Q: What chemical problem does this site on the TfoX N-terminal domain-containing protein, from the Terrabacteria group, pose for an antibody Fv?

A: Its strands and loops mix greasy methionine and aromatic side chains with charged ones, mostly basic. A binder has to cover the former without stranding the latter away from water. All structures and effects here are computed, and none has experimental confirmation.

Q: These are the sequences.

Target: MELQALRQHLEEAAEQAAPGVPLSFRAMFGGLAAYAYGQVFASLSDVGLALKLPAQAQAALLEEAGAKRLQYDPGSPPSKQYVVVPEGFLARPEALAPWVKASLEHVAGLPPKARRR

Starting Fv: VH: QVQLVQSGAEVKKPGSSVKVSCKASGGTLRRNAISWVRQAPGQGLEWMGWILPFKGTTNYAQKFQGRVIITADESSNTAYMELNSLKSEDTAVYYCAKNRESDDDDGLLPFPDGFDIWGQGTMVTVSS VL: DIVLTQTPLSLPVSLGDQASISCRSSQSFQDPTGDDLLHWYLQKPGQSPKLLIYKASDRASGVPDRFSGSGSGTDFTLKISRVEAEDLGVYFCSQEDDEEITTFGAGTKLELK

Co-folded model of the target and the binder:
């Protein structure tokens, strides 16, 4: 799926899940990273849309057919924090939004990254 | 850790082309961008562009647009930089370099956060 | 276009001195967390550059703690608390922009008096 389509689906689900929460995006090699509350919460790439989730939500999402831990290439360890959503969720806001909400709530509770000076 | 090994020094005439290779060993290029950076004698560093080897996607500095071609062969774990229409001011050491992996989110997100691995450099001399 | 201005261009020192090198950017680039995308390198004579500091203040692996980076926005400083012979060479700052384009400063040569 194209990056712009992934971004549009994420934005639609985030508006349903947490209306008015501003999202920002940073280019990374091969994709985009999505931010809310000054924290990265999603990865958009040719691997799909992956959400940063607390451990219990990771386990729940991984039970869905087509979900997998984020792994950009087979030589790298799978992510301990990010789960790729099933592709069938992307165009269905009612399927995607609960997981986006869980991700947004998770990162809203993280401490701000300390700036090093 | 990945090491980057470059092809040997070259002497070229004005108007010709050069193609420098950069082979990764001790790992793969994977999703990391490979950048090319040059340094004229006694001068500073000048970024030329990067490639994503797994996609073949490139980004070139405006100064080199139309003269530089950066490619990669994922099967041989090698990136290449070709500079065309050489002039005497293209005399420089040419480096390939790899971005460090981000320290955000278990180190998986491929952000362009500085160059932590550099090739040994390739001297290209352009003279009549 | 981004311009990185390093000062001084040449910094003569004695071994054991404290050294301070400035990098001023024409434009600020931060990631969405507020981290500055400004890095420091050392190039020793006859060698490739080596990363010292990334994102303004984070030391790269194996870099001694006598090296420290500071600053934010457009003004950045690299400090060496006690200069050793292995620290001699040319220091470059670099910055990447929102299109993943890298710019380097002109360099500061750290050399013996």
């Amino acid at each position: 799926m194209e990056l712009q389509a992934l971004r549009q689906h994420l934005e639609e689900a985030a508006e349903q899940a947490a209306p008015g929460v501003p999202l920002s995006f940073r280019a990374m090699f091969g994709g985009l990273a999505a931010y809310a509350y000054g924290q990265v919460f999603a990865s958009l790439s040719d691997v799909g849309l992956a959400l940063k989730l607390p451990a219990q939500a990771q386990a729940a999402l991984l039970e869905e057919a087509g979900a997998k831990r984020l792994q950009y290439d087979p030589g790298s360890p799978p992510s301990k924090q990010y789960v790729v959503v099933p592709e069938g969720f992307l165009a269905r806001p009612e399927a995607l939004a609960p997981w986006v909400k869980a991700s947004l709530e998770h990162v809203a509770g993280l401490p701000p990254k300390a700036r090093r000076r | 850790q990945v090491q980057l090994v470059q092809s040997g020094a070259e002497v070229k005439k004005p108007g010709s082309s050069v193609k420098v290779s950069c082979k990764a060993s001790g790992g793969t290029l994977r999703r990391n961008a490979i950048s090319w950076v040059r340094q004229a004698p006694g001068q500073g560093l000048e970024w030329m562009g990067w490639i994503l080897p797994f996609k073949g996607t490139t980004n070139y500095a405006q100064k080199f647009q139309g003269r530089v071609i950066i490619t990669a062969d994922e099967s041989s774990n090698t990136a290449y930089m070709e500079l065309n229409s050489l002039k005497s001011e293209d005399t420089a050491v040419y480096y390939c370099a790899k971005n460090r992996e981000s320290d955000d989110d278990d180190g998986l997100l491929p952000f362009p956060d500085g160059f932590d691995i550099w090739g040994q450099g390739t001297m290209v001399t352009v003279s009549s | 276009d981004i311009v990185l201005t390093q000062t001084p261009l040449s910094l003569p020192v004695s071994l054991g001195d404290q050294a301070s090198i400035s990098c001023r950017s024409s434009q600020s680039f931060q990631d969405p967390t507020g981290d500055d995308l400004l890095h420091w390198y050392l190039q020793k004579p006859g060698q490739s550059p080596k990363l010292l500091i990334y994102k303004a203040s984070d030391r790269a692996s194996g870099v001694p703690d006598r090296f420290s980076g500071s600053g934010s926005g457009t003004d950045f400083t690299l400090k060496i608390s006690r200069v050793e012979a292995e620290d001699l060479g040319v220091y470059f700052c670099s910055q990447e922009d929102d299109e993943e384009i890298t710019t380097f400063g002109a360099g500061t040569k750290l050399e013996l008096k």

How does the design sit?

A: Numbering is sequential along each chain; H: and L: mark the binder's heavy and light chains, and unprefixed residues are the target's. H:A33, H:W50, H:L52 and part of CDR-H3 gather around F29, while H:D113 and L:D31 pair with R26. Each trial modifies the best design so far and is compared with it.

Q: Which way does L:D58N, in CDR-L2, move binding?

A: Neither way, in the prediction. The aspartate forms a salt bridge with R116, while neutral asparagine holds no lasting contact. That charge pair seems dispensable.

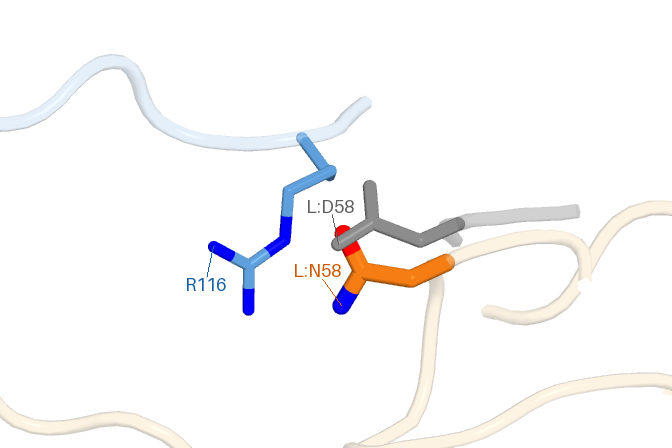
L:D58N near R116, with the old side chain gray, the new one orange and target residues blue. Here and below, any dashes link polar atoms that lie close in one sampled model; a bond that most other predictions lack is treated as absent in the text.

Q: Is the binder improved by H:P110A, in CDR-H3?

A: It appears not; predicted binding holds level. Alanine gives up proline's contact with M28, but still touches F29 and keeps the backbone-to-backbone hydrogen bond with it.

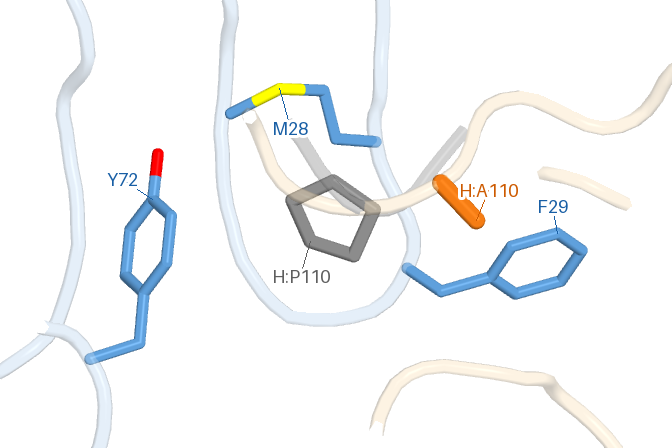
H:P110A with M28, F29 and Y72.

Q: Up, down or flat after H:F111H, next along the loop?

A: Down, as modelled. Phenylalanine lies against R26, M28 and A33. The smaller, more polar histidine stays on R26 and hydrogen-bonds to it, but leaves the other two. New hydrogen bonds elsewhere, to K113 and F29, apparently cannot make up for the lost nonpolar contact.

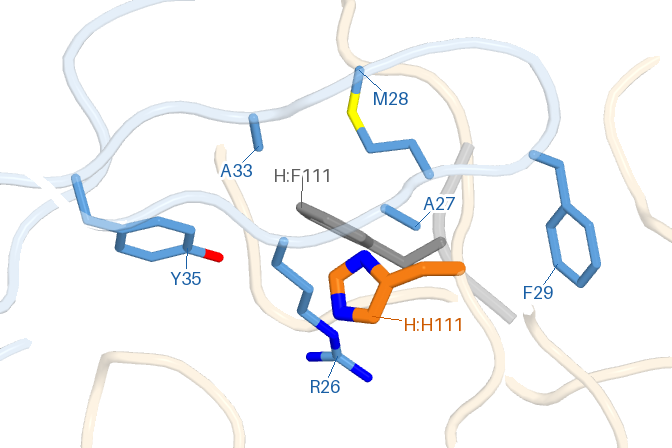
H:F111H among R26, M28, A33 and Y35.

Q: What direction does binding take with H:L52M, in CDR-H2?

A: No real shift is predicted. Methionine, flexible and similarly greasy, preserves leucine's contact with F29 and also reaches G30, to no evident benefit.

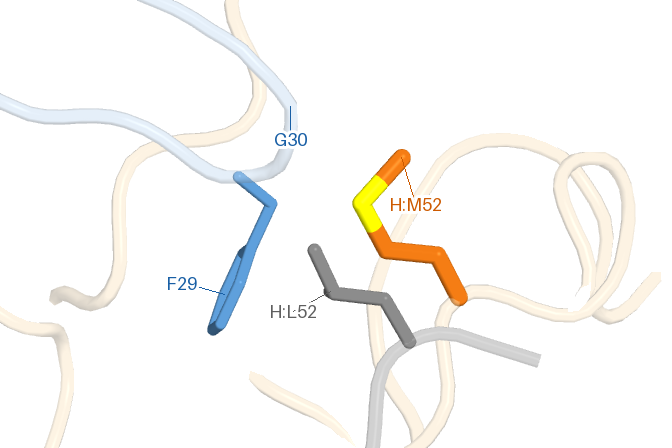
H:L52M beside F29 and G30.

Q: Does H:D106N, in CDR-H3, help?

A: It seems not; computed binding is about the same. Aspartate hydrogen-bonds to S79 and the K80 backbone, whereas asparagine only grazes K80. Neighbouring H:D105 also loses its salt bridge with K52, so these polar links look expendable at this stage.

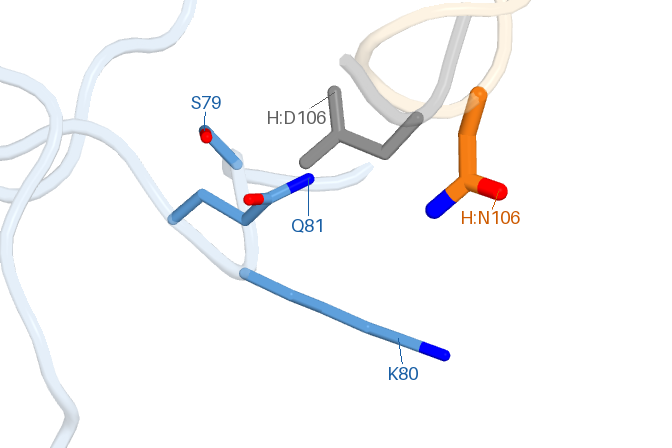
H:D106N near S79, K80 and Q81.

Q: Up, down or flat for H:F111Q?

A: Flat, by prediction. Glutamine leaves A33 but remains against R26 and M28 and hydrogen-bonds to Y35; elsewhere, H:R31 gains a salt bridge with D73. An aromatic ring is therefore not essential. Keeping hold of M28 may be what separates glutamine from histidine.

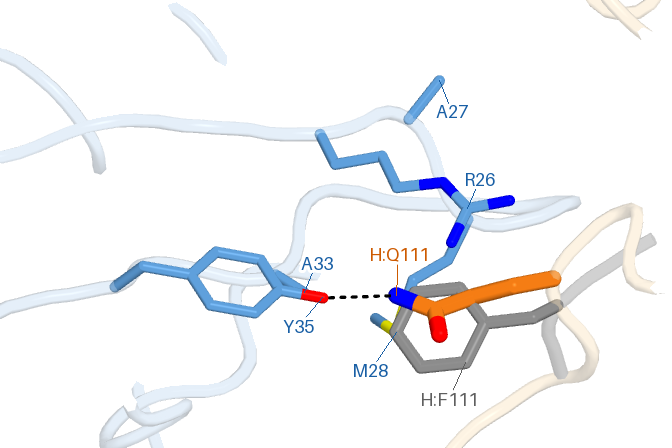
H:F111Q among R26, M28, A33 and Y35.

Q: Which way does H:P110I send binding?

A: It is expected to stay level. Like alanine, isoleucine retains the F29 contact and backbone hydrogen bond while losing M28. Its extra bulk brings no visible advantage.

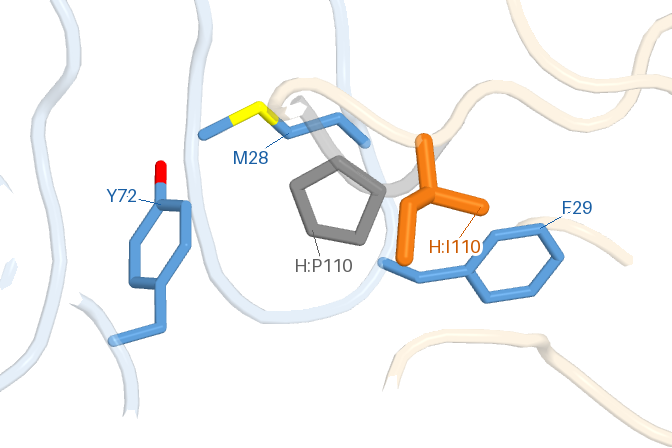
H:P110I with M28, F29 and Y72.

Q: Is H:D106F an improvement?

A: Apparently not; the prediction hardly moves. Phenylalanine trades the hydrogen bonds to S79 and K80 for a nonpolar contact with P77, and H:D105 loses its bonds to K52 and Y82. This stretch seems to tolerate very different chemistry.

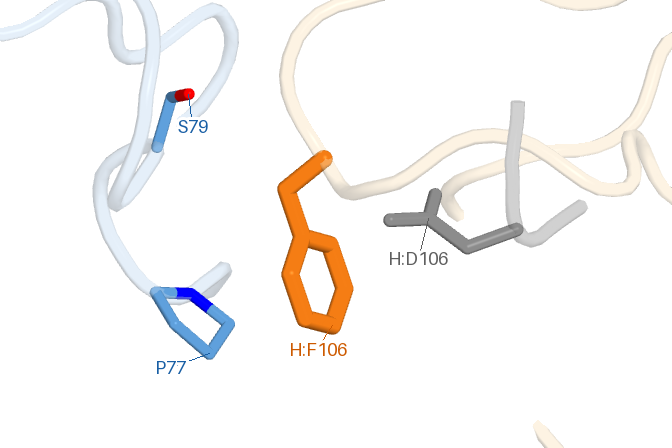
H:D106F near P77 and S79, with the old binder laid onto the new pose.

Q: And H:P110G: up, down or flat?

A: Flat in the model. Glycine has no side chain to rest on M28 or F29, yet the backbone hydrogen bond to F29 persists. With alanine and isoleucine also tolerated, this position probably contributes through its main chain. The starting design is still the best design so far.

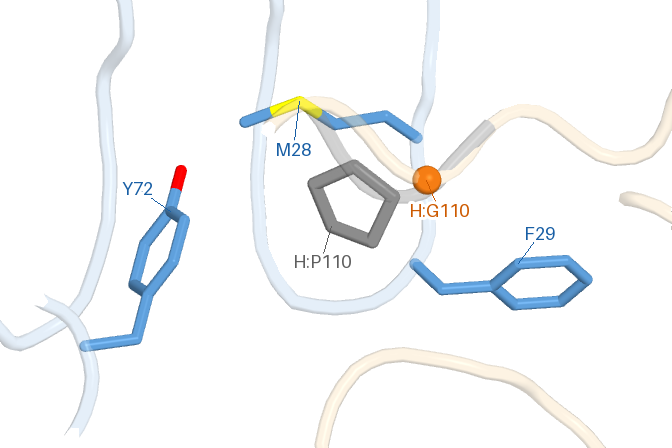
H:P110G with M28, F29 and Y72.

Q: How does binding respond to L:P32S, in CDR-L1?

A: It is predicted to deteriorate. Proline nestles against R26 and Y35, while serine keeps only Y35, and H:R30 slips out of its packing with D73. The rigid, nonpolar ring may both cover the target's strands and steady its own loop.

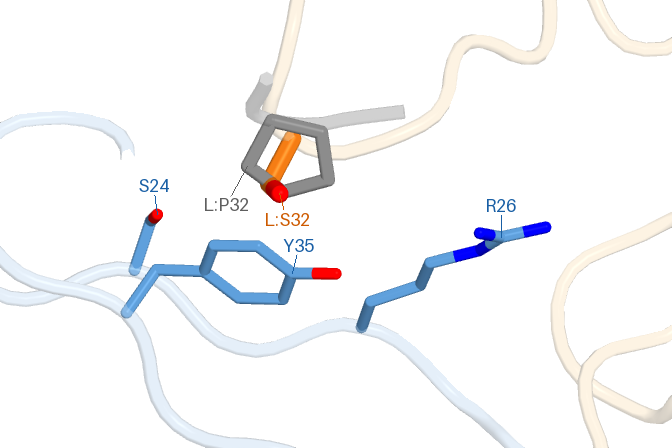
L:P32S beside S24, R26 and Y35.

Q: Does the binder benefit from H:N99D, in CDR-H3?

A: It appears so: predicted binding improves, and this becomes the best design so far. Both side chains touch F29. Elsewhere H:R30 loses its packing on D73 and L:K55 approaches the like-charged R26, so the contacts don't explain the gain. Added negative charge may suit this basic site.

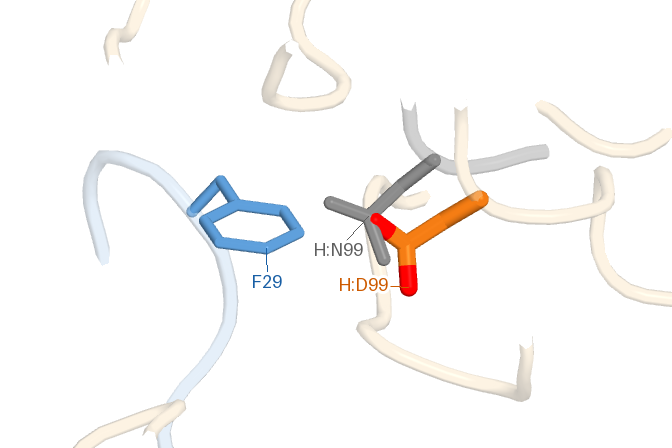
H:N99D next to F29.

Q: With H:D99 in place, is L:P32S up, down or flat?

A: Far down, in the prediction. Proline here touches S24 as well as R26 and Y35. With serine the complex has no reliable modelled arrangement, so particular lost contacts cannot be named, but both backgrounds favor proline.

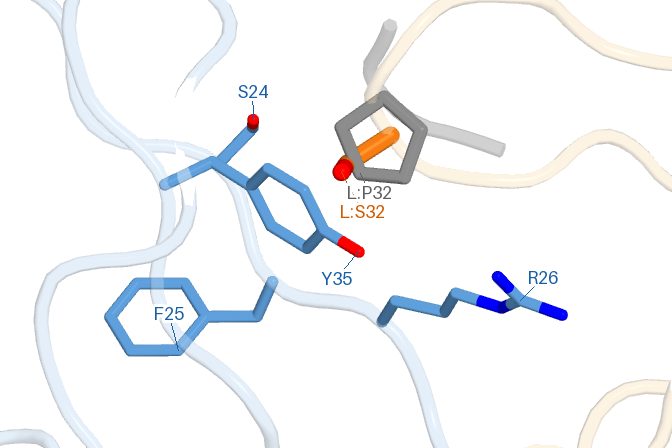
L:P32S with S24, F25, R26 and Y35.

Q: In which direction does H:D104Y, in CDR-H3, take binding?

A: Upward, as computed, and it is carried forward. Aspartate forms a salt bridge with K113, while tyrosine finds no stable partner. However, H:D106 regains hydrogen bonds to S79 and the K80 backbone, as H:L109 and H:P110 shed some packing. The benefit may come indirectly, from how the loop settles.

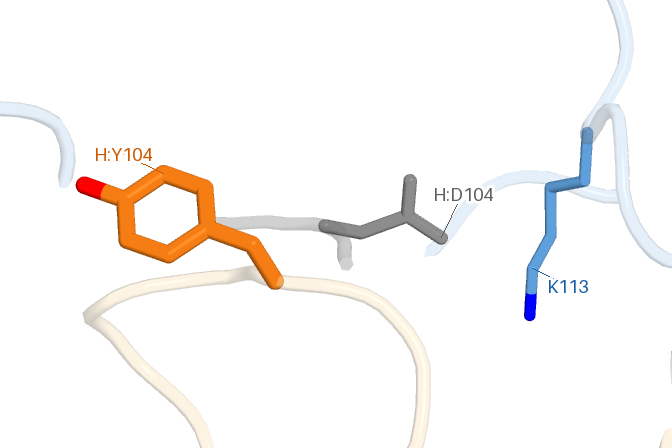
H:D104Y near K113.

Q: Is the design any better with H:L52I?

A: It appears not; predicted binding falls sharply. Isoleucine touches F29 just as leucine does, but H:G107 loses its backbone hydrogen bonds to S43 and Y72, and H:F111 leaves A27. Since methionine is tolerated in the starting design, branching next to the backbone may be the problem, perhaps unsettling CDR-H3.

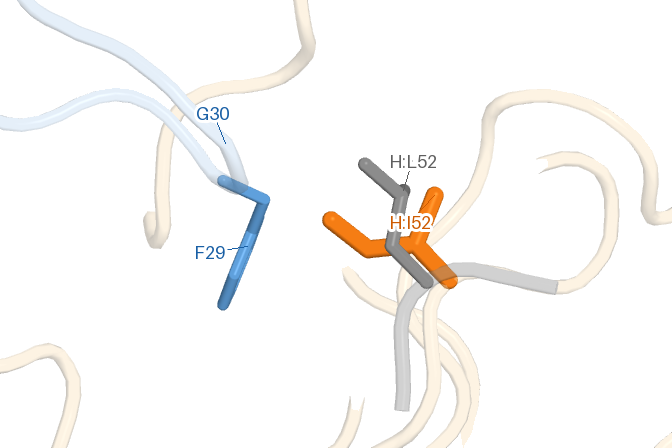
H:L52I beside F29 and G30.

Q: Up, down or flat with H:L108A, in CDR-H3?

A: Steeply down, as modelled. Leucine by now rests on M28 and V40; alanine reaches neither and touches Y82 instead. H:L109 moves onto V40 and Y82, and H:D106 loses its hold on S79 and K80. Leucine's bulk probably anchors the loop on this hydrophobic patch.

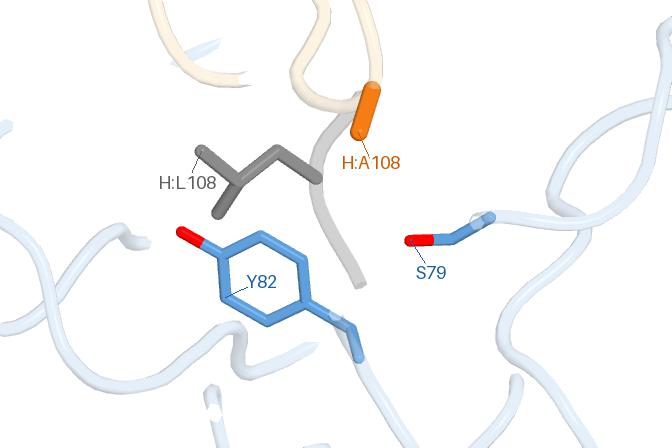
H:L108A near S79 and Y82, with the old binder laid onto the new pose.

Q: What happens to binding with H:D113E, in CDR-H3?

A: It rises in the prediction, and the substitution is kept. Both acids form a salt bridge with R26. Glutamate's extra methylene may allow a more comfortable geometry, though the contacts alone show no difference.

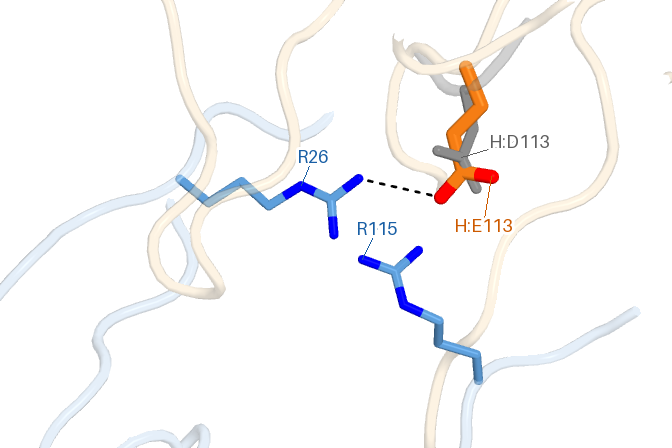
H:D113E with R26 and R115.

Q: Which design comes out best overall?

A: The one combining H:N99D, H:D104Y and H:D113E. It is predicted to bind far better than the start, with a confidently modelled interface.

Final Fv: VH: QVQLVQSGAEVKKPGSSVKVSCKASGGTLRRNAISWVRQAPGQGLEWMGWILPFKGTTNYAQKFQGRVIITADESSNTAYMELNSLKSEDTAVYYCAKDRESDYDDGLLPFPEGFDIWGQGTMVTVSS VL: DIVLTQTPLSLPVSLGDQASISCRSSQSFQDPTGDDLLHWYLQKPGQSPKLLIYKASDRASGVPDRFSGSGSGTDFTLKISRVEAEDLGVYFCSQEDDEEITTFGAGTKLELK

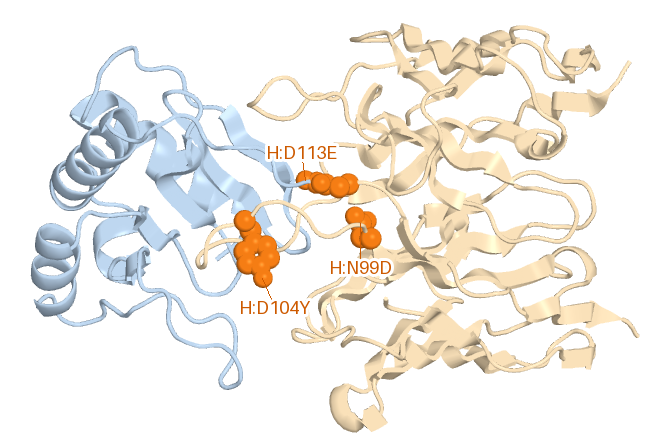
The final complex, with the target pale blue, the binder pale orange and side chains that differ from the start as orange spheres.

Q: So what does this target want from a binder?

A: The predictions favor well-fitted nonpolar cover from R26 to F29 and over V40. That means a substantial hydrophobic side chain such as leucine at H:108, proline at L:32, and leucine or perhaps methionine at H:52. H:111 seems to need reach to both R26 and M28, which phenylalanine and glutamine provide. H:110 offers its backbone to F29 and accepts varied side chains.

Around that core, the predictions favor glutamate at H:113 facing R26, aspartate at H:99 and tyrosine at H:104, the last two for uncertain reasons. Not every polar link counts: those from L:58 and H:106 can go, at least in the starting design. The changes to avoid are isoleucine at H:52, alanine at H:108, histidine at H:111 and serine at L:32.